The target is a DUF5082 domain-containing protein from Lactococcus, and the chain shown may be one domain of it. Experiments play no part here: the structures are modelled, and every effect on binding is a computed prediction.

Target sequence: MEITREEYKKIIEDMLKSLQANKVDVCQKKIGIQSKIDGLLYQRNRFTQNAETIDFLDKNISFINSLDLSELEDWQKASWDENIQQVQAIKPELLDVRNDIEQKLKQHWQELKTADDILQKLDAVIDEYLVLLRK

The binder is a minibinder of 80 residues.

Starting design: MDEREEQKEFAIKRFEEFQRIMSNSDMSEDEFDEFMEYLKEILKNLPGPSDYVELQMPMNRFAKKYLKRLIKEIRKDLKN

Co-folded model of the target and the binder:
Amino acid sequence: MEITREEYKKIIEDMLKSLQANKVDVCQKKIGIQSKIDGLLYQRNRFTQNAETIDFLDKNISFINSLDLSELEDWQKASWDENIQQVQAIKPELLDVRNDIEQKLKQHWQELKTADDILQKLDAVIDEYLVLLRK
Amino acid sequence: MDEREEQKEFAIKRFEEFQRIMSNSDMSEDEFDEFMEYLKEILKNLPGPSDYVELQMPMNRFAKKYLKRLIKEIRKDLKN
Repeated sequence: MEITREEYKKIIEDMLKSLQANKVDVCQKKIGIQSKIDGLLYQRNRFTQNAETIDFLDKNISFINSLDLSELEDWQKASWDENIQQVQAIKPELLDVRNDIEQKLKQHWQELKTADDILQKLDAVIDEYLVLLRK
Repeated sequence: MDEREEQKEFAIKRFEEFQRIMSNSDMSEDEFDEFMEYLKEILKNLPGPSDYVELQMPMNRFAKKYLKRLIKEIRKDLKN
């Protein structure tokens, strides 16, 4: 089969246009993934700052429980026990939130790596076609 | 130093740390300010175990309220 030099270059140019459009699409997806990562990192920082609050409450509760509480009336002990239970009920919710943030971060970091791998391959093919055009 | 004085020194340090933690939380201050004045009054004397329970229960309630609000906000954001 015979094609002209001009037909050959047109084919290469059309392929380059398609590859560059794909590259733009991947770059736009990468920007979206990074925006999600940035939001999750912000929430992880807020969460980390507040994890100290639970540790503080636990240490104070432990201190108070180490005292001689026999002087408290039954209703005072019951109120204290209920108050402790309400603090304890927060812990599973904090764990769930922490795990959700970390799981989503892990997913998006992998998606970002995949996008970077695709861009590297697209850049390599684009470079090869540019060389062919110079001939 | 006797046991009750050591307990008071420990409680003062915990009070100061709670104040630092909650001031970083950007909490509404009126209820917190009244609570802090009550704490100062109790700490002027040599507190017993019931005093420490009465001090800690409002701190637990404040912290719980804040943490529940924070969890709700983060969960809302994570749904997107």

In the starting model, two of the binder's helices meet the target. Helix 1 lays Gln7, Phe10, Arg14, Glu17, Phe18 and Ile21 along a target strip running from Phe63 through Asn60 and Phe56 to Thr53. Helix 3 covers more ground. Its early residues, from Pro49 to Met57, sit near target Leu67, Leu72 and Trp80. Its middle, around Asn60 to Leu67, crosses Leu57, Asn83 and Ile90, and its end, from Leu70 to Leu78, reaches Arg46, Val97 and Lys104. The target surface is largely greasy, with polar and charged residues around the greasy patches.

## Round 1: R14Q and K64L

Both changes replace a positively charged side chain. On helix 1, Arg14 touches target Phe56 and Asn60 and hydrogen-bonds to Asn60. On helix 3, Lys64 lies against Gln86 and Ile90, with a hydrogen bond to Gln86.

The pair is predicted to bind better than the starting design and becomes the running best. Gln14 keeps the hydrogen bond to Asn60 and the contact with Phe56. Leu64 gives up its hydrogen bond but now touches Leu57, Gln86, Val87 and Ile90. Probably an uncharged, greasy side chain suits those neighbors better than lysine, though the two changes are not tested apart.

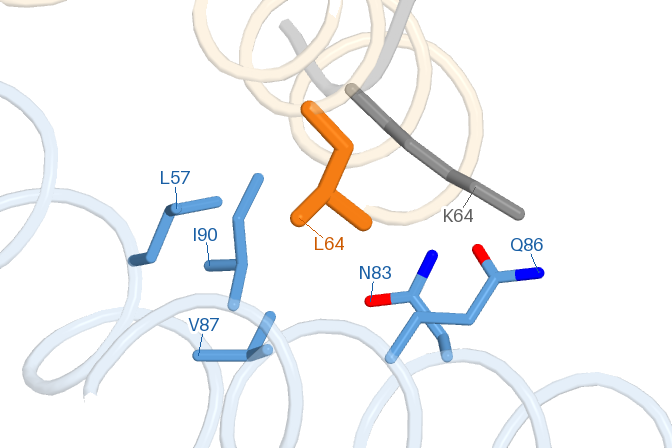
Close-up of K64L, with the old side chain in gray, the new one in orange and the target's Leu57, Asn83, Gln86, Val87 and Ile90 in blue. Throughout, dashed lines are the polar contacts of just the one model drawn; the description keeps to bonds found in a majority of the models.

## Round 2: A63N and D77P

Both positions are on helix 3. Ala63 is a small residue resting against target Leu57, and Asp77, near the helix's end, hydrogen-bonds to target Gln43.

This version ranks far worse in the predictions, so the running best stays. Asn63 touches Thr53 as well as Leu57, while Pro77 has no lasting contact with the target. Proline tends to disrupt a helix, which may be part of the trouble, but the round cannot say how much each change contributes.

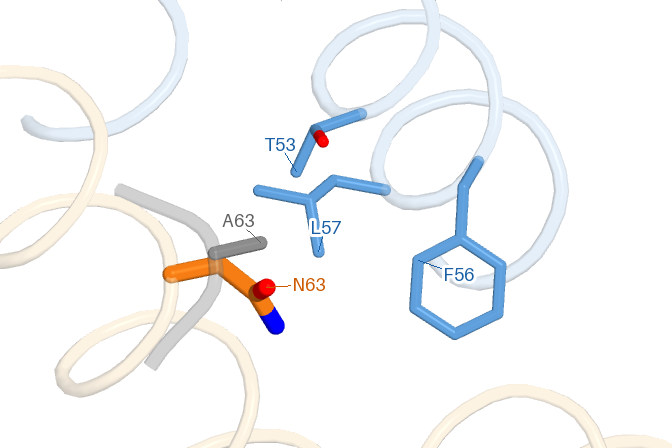
Close-up of A63N beside the target's Thr53, Phe56 and Leu57.

## Round 3: Q56M and Y66W

Gln56, on helix 3, touches target Asn60, Phe63 and Ile64. Further along, Tyr66 contacts Gln49 and hydrogen-bonds to it.

The modelled interaction is about as strong as before, and the running best is kept. Met56 touches the same three residues as Gln56. Trp66 loses the hydrogen bond and meets Thr53 instead. Met56 is greasier than glutamine, but any benefit is not visible in this pairing.

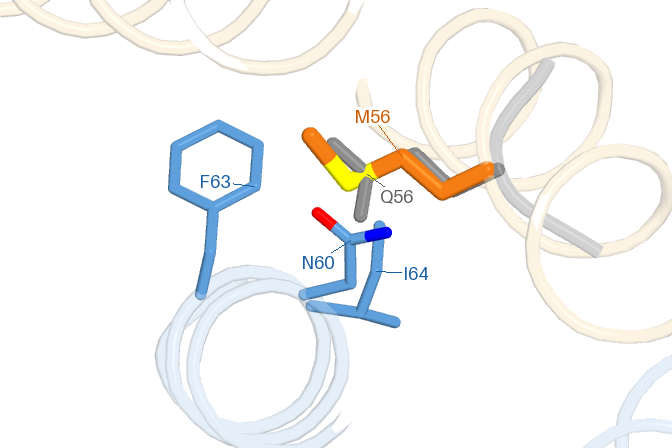
Close-up of Q56M beside the target's Asn60, Phe63 and Ile64.

## Round 4: N24G, V53L and N60M

Asn24, in the loop after helix 1, has only a faint contact with target Gln49. On helix 3, Val53 touches Ile64 and Leu72. The binder's Asn60 touches target Leu57 and Asn83, and hydrogen-bonds to target Asn60 and Asn83.

The three together score level with the running best, which stays in place. Gly24 makes no lasting contact. Leu53 meets Leu72, Gln76 and Trp80, and Met60 touches Leu57, Asn60, Ile61 and Trp80. Greasy contacts gained by Met60 may offset its lost hydrogen bonds.

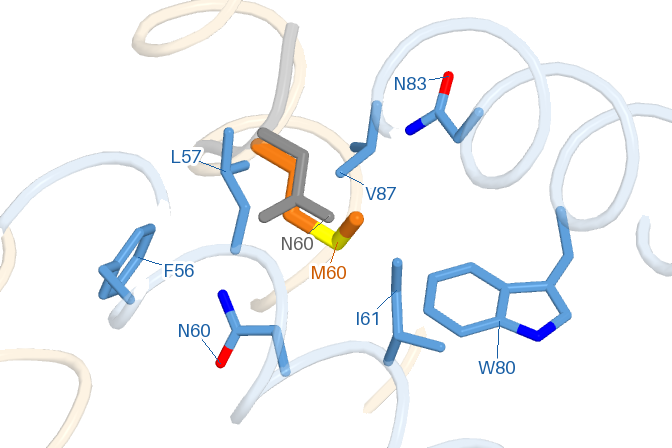
Close-up of N60M beside the target's Phe56, Leu57, Asn60, Ile61, Trp80, Asn83 and Val87.

## Round 5: Q7L, Y52L and L78E

Gln7, early in helix 1, and Tyr52, on helix 3, both touch target Phe63 and Leu67. At the far end of helix 3, Leu78 lies against Asp100 and Lys104.

Predicted binding hardly moves, and the running best is unchanged. Leu7 keeps both of its contacts, while Leu52 now touches Ile64 instead. Glu78 forms a salt bridge with Lys104 but sits close to Asp100, which carries the same charge. Attraction and repulsion may roughly cancel there.

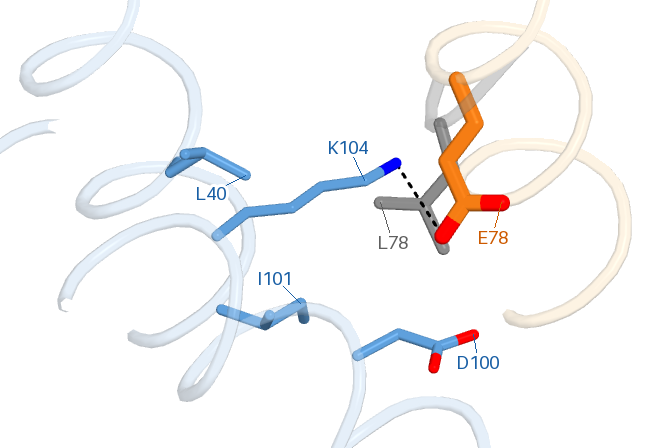
Close-up of L78E beside the target's Leu40, Asp100, Ile101 and Lys104.

## Round 6: P49N, M57L and R61Y

All three positions are on helix 3. Pro49 touches target Leu67, Met57 lies against Ser79 and Trp80, and Arg61 only grazes Ser79 and Asn83.

The triple change ranks about even with the running best in the predictions and is not carried forward. Asn49 still touches Leu67, its side chain hydrogen-bonds to the backbone of Asp68, and its own backbone bonds to Glu71. Leu57 adds contact with Asn83, and Tyr61 hydrogen-bonds to the backbone of Ser79. The contacts do not explain why these additions bring no predicted gain.

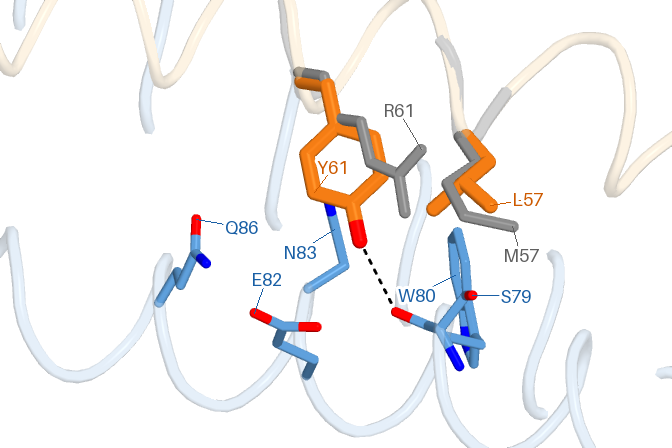
Close-up of M57L and R61Y beside the target's Ser79, Trp80, Glu82, Asn83 and Gln86.

## Round 7: F18H, I21F and I74L

Phe18, on helix 1, rests against target Phe56. One turn on, Ile21 touches Glu52, Thr53 and Phe56, and its backbone hydrogen-bonds to Gln49. Ile74, on helix 3, touches Gln43, Val97 and Ile101.

The modelled interaction gets weaker, so the running best holds. His18 has no lasting contact with the target. Phe21 keeps only Thr53, and Leu74 trades Ile101 for Phe47. Histidine is more polar than phenylalanine and may suit greasy Phe56 poorly, but three changes arrive together and the blame cannot be divided.

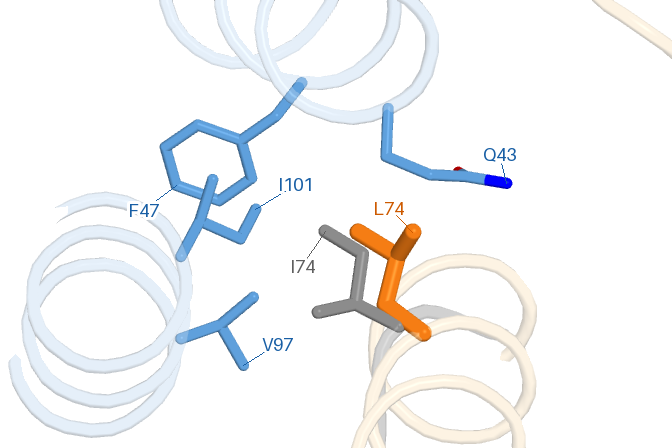
Close-up of I74L beside the target's Gln43, Phe47, Val97 and Ile101.

## Round 8: Q56L, M57L and L70F

Gln56 touches target Asn60, Phe63 and Ile64, and Met57 touches Ser79 and Trp80. Leu70, further down helix 3, has just Arg46 for a neighbor.

This design scores above the running best in the predictions and replaces it. Leu56 keeps all three contacts, and Leu57 adds Asn83. Phe70 shows the widest gain, touching Arg46, Phe47, Asn50 and Leu94. A larger, aromatic side chain probably fills this spot better than leucine, although the credit belongs to the trio as tested.

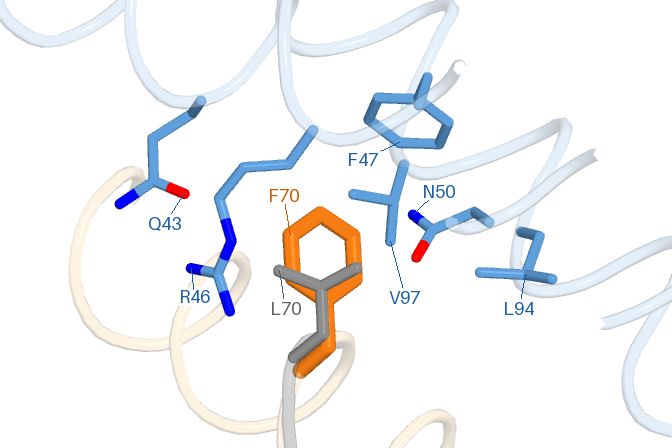
Close-up of L70F beside the target's Gln43, Arg46, Phe47, Asn50, Leu94 and Val97.

## Round 9: L57M and F70Y

Two positions on helix 3 are changed again. Leu57 now touches target Ser79, Trp80 and Asn83, and Phe70 touches Arg46, Phe47, Asn50 and Leu94.

Predicted binding is about equal, and the running best remains. Met57 loses Asn83. Tyr70 exchanges Phe47 for Gln43, whose backbone it hydrogen-bonds. Tyrosine keeps the aromatic ring, which may be why the switch costs little.

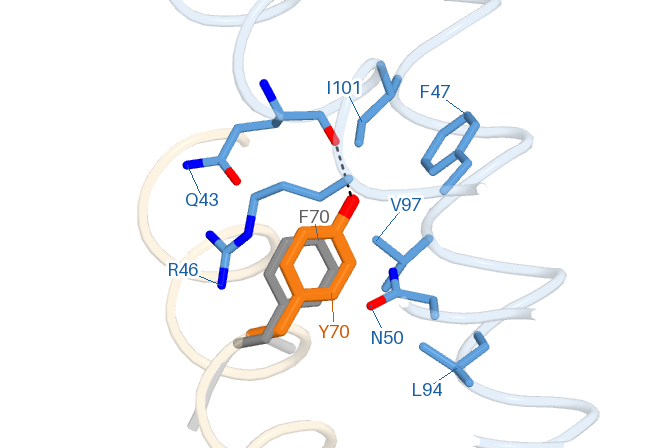
Close-up of F70Y beside the target's Gln43, Arg46, Phe47, Asn50, Leu94, Val97 and Ile101.

## Round 10: Q7V and F70N

Gln7 spans target Phe63 and Leu67 from helix 1. Phe70 holds its four contacts: Arg46, Phe47, Asn50 and Leu94.

The pair is predicted to bind worse, leaving the running best as it was. Val7 reaches only Phe63. Asn70 hydrogen-bonds to Arg46 and Asn50 but no longer touches Phe47 or Leu94. A small polar side chain likely cannot replace the greasy contact of phenylalanine, though Q7V may share the cost.

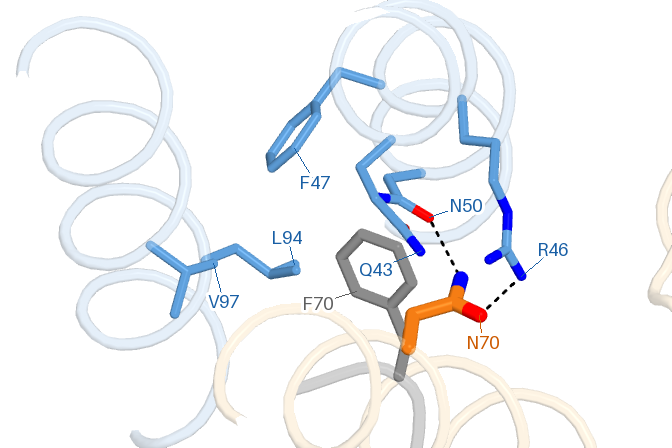
Close-up of F70N beside the target's Gln43, Arg46, Phe47, Asn50, Leu94 and Val97.

## Round 11: F18Y, V53F and L78I

Phe18 rests on target Phe56, Val53 touches Ile64 and Leu72, and Leu78 touches Asp100 and Lys104.

The combination ranks worse in the predictions and is dropped. Tyr18 and Ile78 keep the contacts of the residues they replace, while Phe53 leaves Ile64 for Gln76 and Trp80, keeping Leu72. These contacts do not account for the drop, and no single change can be singled out.

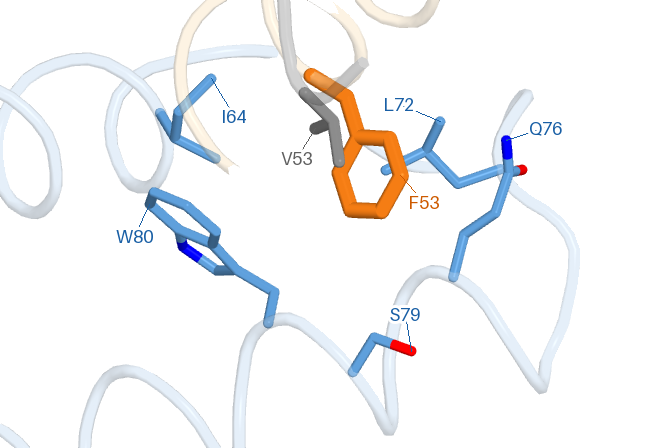
Close-up of V53F beside the target's Ile64, Leu72, Gln76, Ser79 and Trp80.

## Round 12: E73R and L78M

Near the end of helix 3, Glu73 has a faint contact with target Arg46, and Leu78 touches Asp100 and Lys104.

The modelled interaction shows no clear change, and the running best carries on. Arg73 places a positive charge close to Arg46, normally unfavorable, while Met78 adds Ile101 to its contacts. The extra contact may make up for the repulsion.

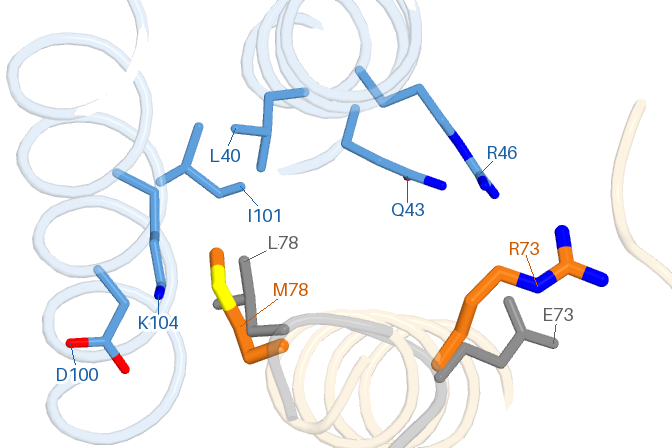
Close-up of L78M and E73R beside the target's Leu40, Gln43, Arg46, Asp100, Ile101 and Lys104.

## Round 13: V53M and L56Y

On helix 3, Val53 touches target Ile64 and Leu72, and Leu56 touches Asn60, Phe63 and Ile64.

The two changes score on a par with the running best in the predictions, and it stays. Met53 swaps its contacts for Trp80. Tyr56 keeps all three of leucine's and also meets Trp80. Both new side chains can make greasy contact, which may explain why little is lost.

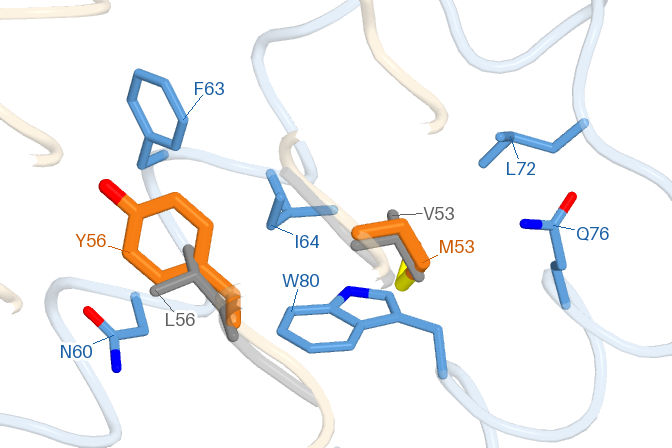
Close-up of L56Y and V53M beside the target's Asn60, Phe63, Ile64, Leu72, Gln76 and Trp80.

## Round 14: R20T and P49R

Arg20, on helix 1, forms a salt bridge with target Glu52. Pro49, at the start of helix 3, touches Leu67.

Predicted binding stays much the same, and so does the running best. Thr20 has no lasting contact, and Arg49 only brushes Leu67, Asp68 and Glu71. The lost salt bridge seems to matter little in this pairing, perhaps because Arg49 brings a positive charge near two acidic residues.

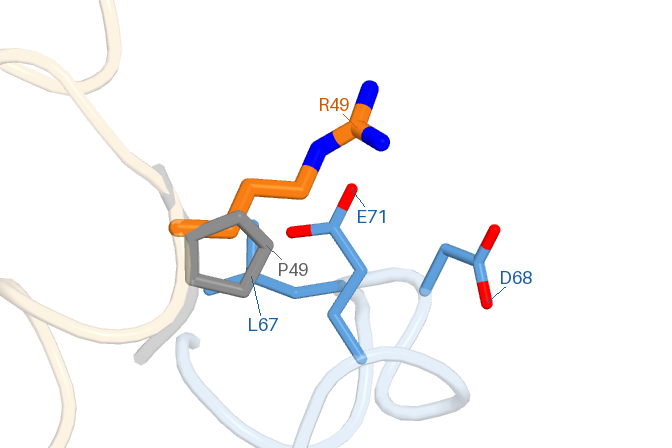
Close-up of P49R beside the target's Leu67, Asp68 and Glu71.

## Round 15: Q7F and F18W

Both positions are on helix 1. Gln7 touches target Phe63 and Leu67, and Phe18 touches Phe56.

The modelled interaction becomes far weaker, and the running best is kept. Phe7 holds Phe63 but loses Leu67, while Trp18 still touches Phe56. Both new side chains are larger, so crowding is a possible cause, but the contacts alone do not explain so large a drop.

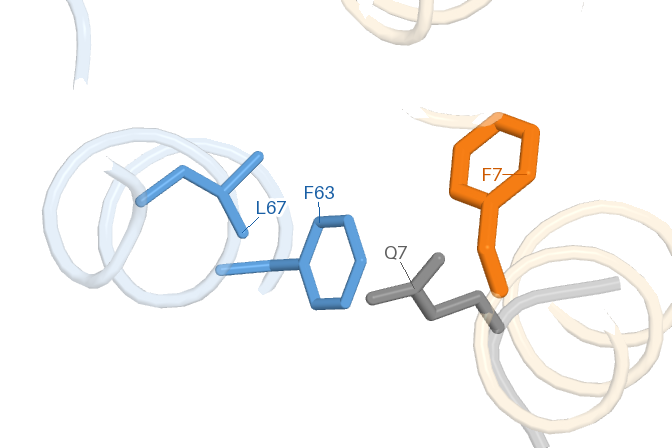
Close-up of Q7F beside the target's Phe63 and Leu67.

## Round 16: I21L and L78E

In the running best, Ile21 touches target Phe56 and its backbone hydrogen-bonds to Gln49. Leu78 again touches Asp100 and Lys104.

The pair ranks about level in the predictions, and nothing is carried forward. Leu21 keeps the backbone hydrogen bond and Phe56, and adds Glu52. Glu78 makes no lasting contact this time. Leucine is close to isoleucine in size and greasiness, which may be why position 21 accepts it.

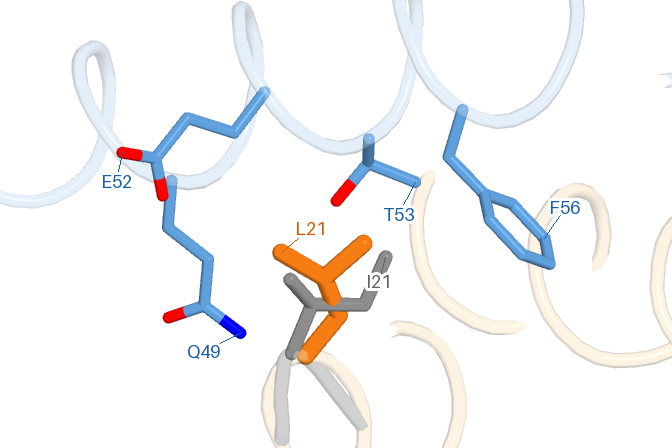
Close-up of I21L beside the target's Gln49, Glu52, Thr53 and Phe56.

## Round 17: Y52L and L78F

Tyr52 touches target Phe63 and Leu67, and Leu78 touches Asp100 and Lys104, both from helix 3.

Predicted binding is again about the same, so the running best stands. Leu52 keeps Phe63 and exchanges Leu67 for Ile64. Phe78 reaches Leu40 and Ile101 in addition to its old contacts. Why this wider contact brings no predicted gain is not clear from the model.

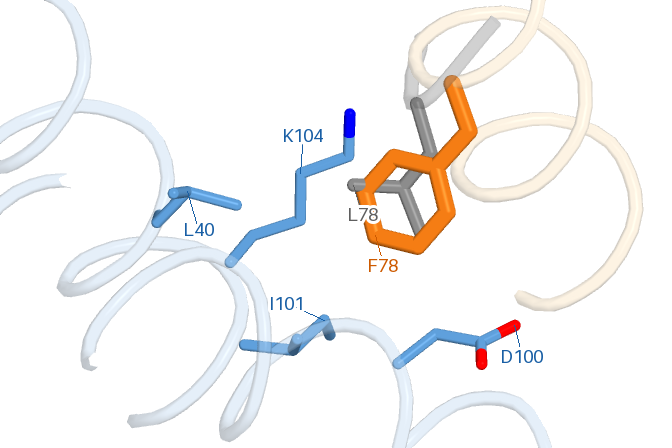
Close-up of L78F beside the target's Leu40, Asp100, Ile101 and Lys104.

## The overall best

The best design overall is the one from round 8, carrying R14Q, Q56L, M57L, K64L and L70F. It is predicted to bind far better than the starting design.

Final design: MDEREEQKEFAIKQFEEFQRIMSNSDMSEDEFDEFMEYLKEILKNLPGPSDYVELLLPMNRFALKYLKRFIKEIRKDLKN

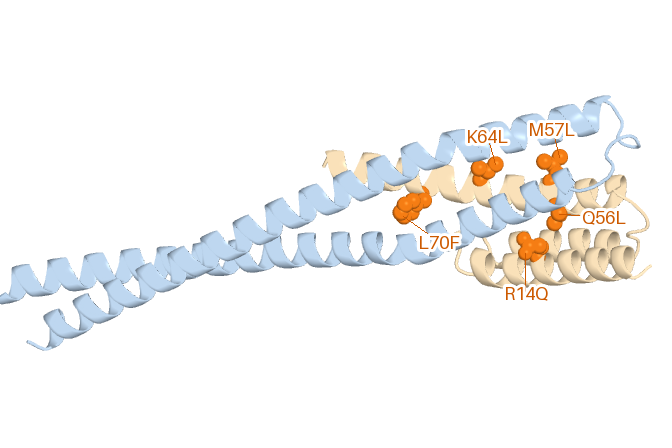
The whole final complex, with the target in pale blue, the binder in pale orange and the side chains that differ from the start as orange spheres.

## What this target wants from a binder

The predictions favor a greasy face on helix 3, set against the target's own greasy patches. Position 64 is best filled by leucine among the residues tried, facing Leu57, Val87 and Ile90, though it was tested only alongside R14Q. Position 70 favors an aromatic side chain near Phe47 and Leu94: phenylalanine arrives in an improved trio, tyrosine holds level, and asparagine appears in a weaker pair. Positions 56 and 57 accept several greasy side chains.

On helix 1, the predictions favor keeping Phe18 against Phe56, since histidine, tyrosine and tryptophan all appear in weaker designs, each time with other changes. Gln7 is also worth keeping: leucine holds level, but valine and phenylalanine come with losses. Gln14 keeps a hydrogen bond to Asn60 without arginine's charge.

Some positions are forgiving. Position 49 takes asparagine or arginine, and position 78 takes glutamate, methionine or phenylalanine, without clear change. Position 53 tolerates leucine or methionine, while phenylalanine there belongs to a weaker set.

What to avoid, with due doubt because changes came together, is proline near the end of helix 3, extra bulk at positions 7 and 18, and a small polar residue at position 70. More contacts alone are no guarantee of stronger predicted binding.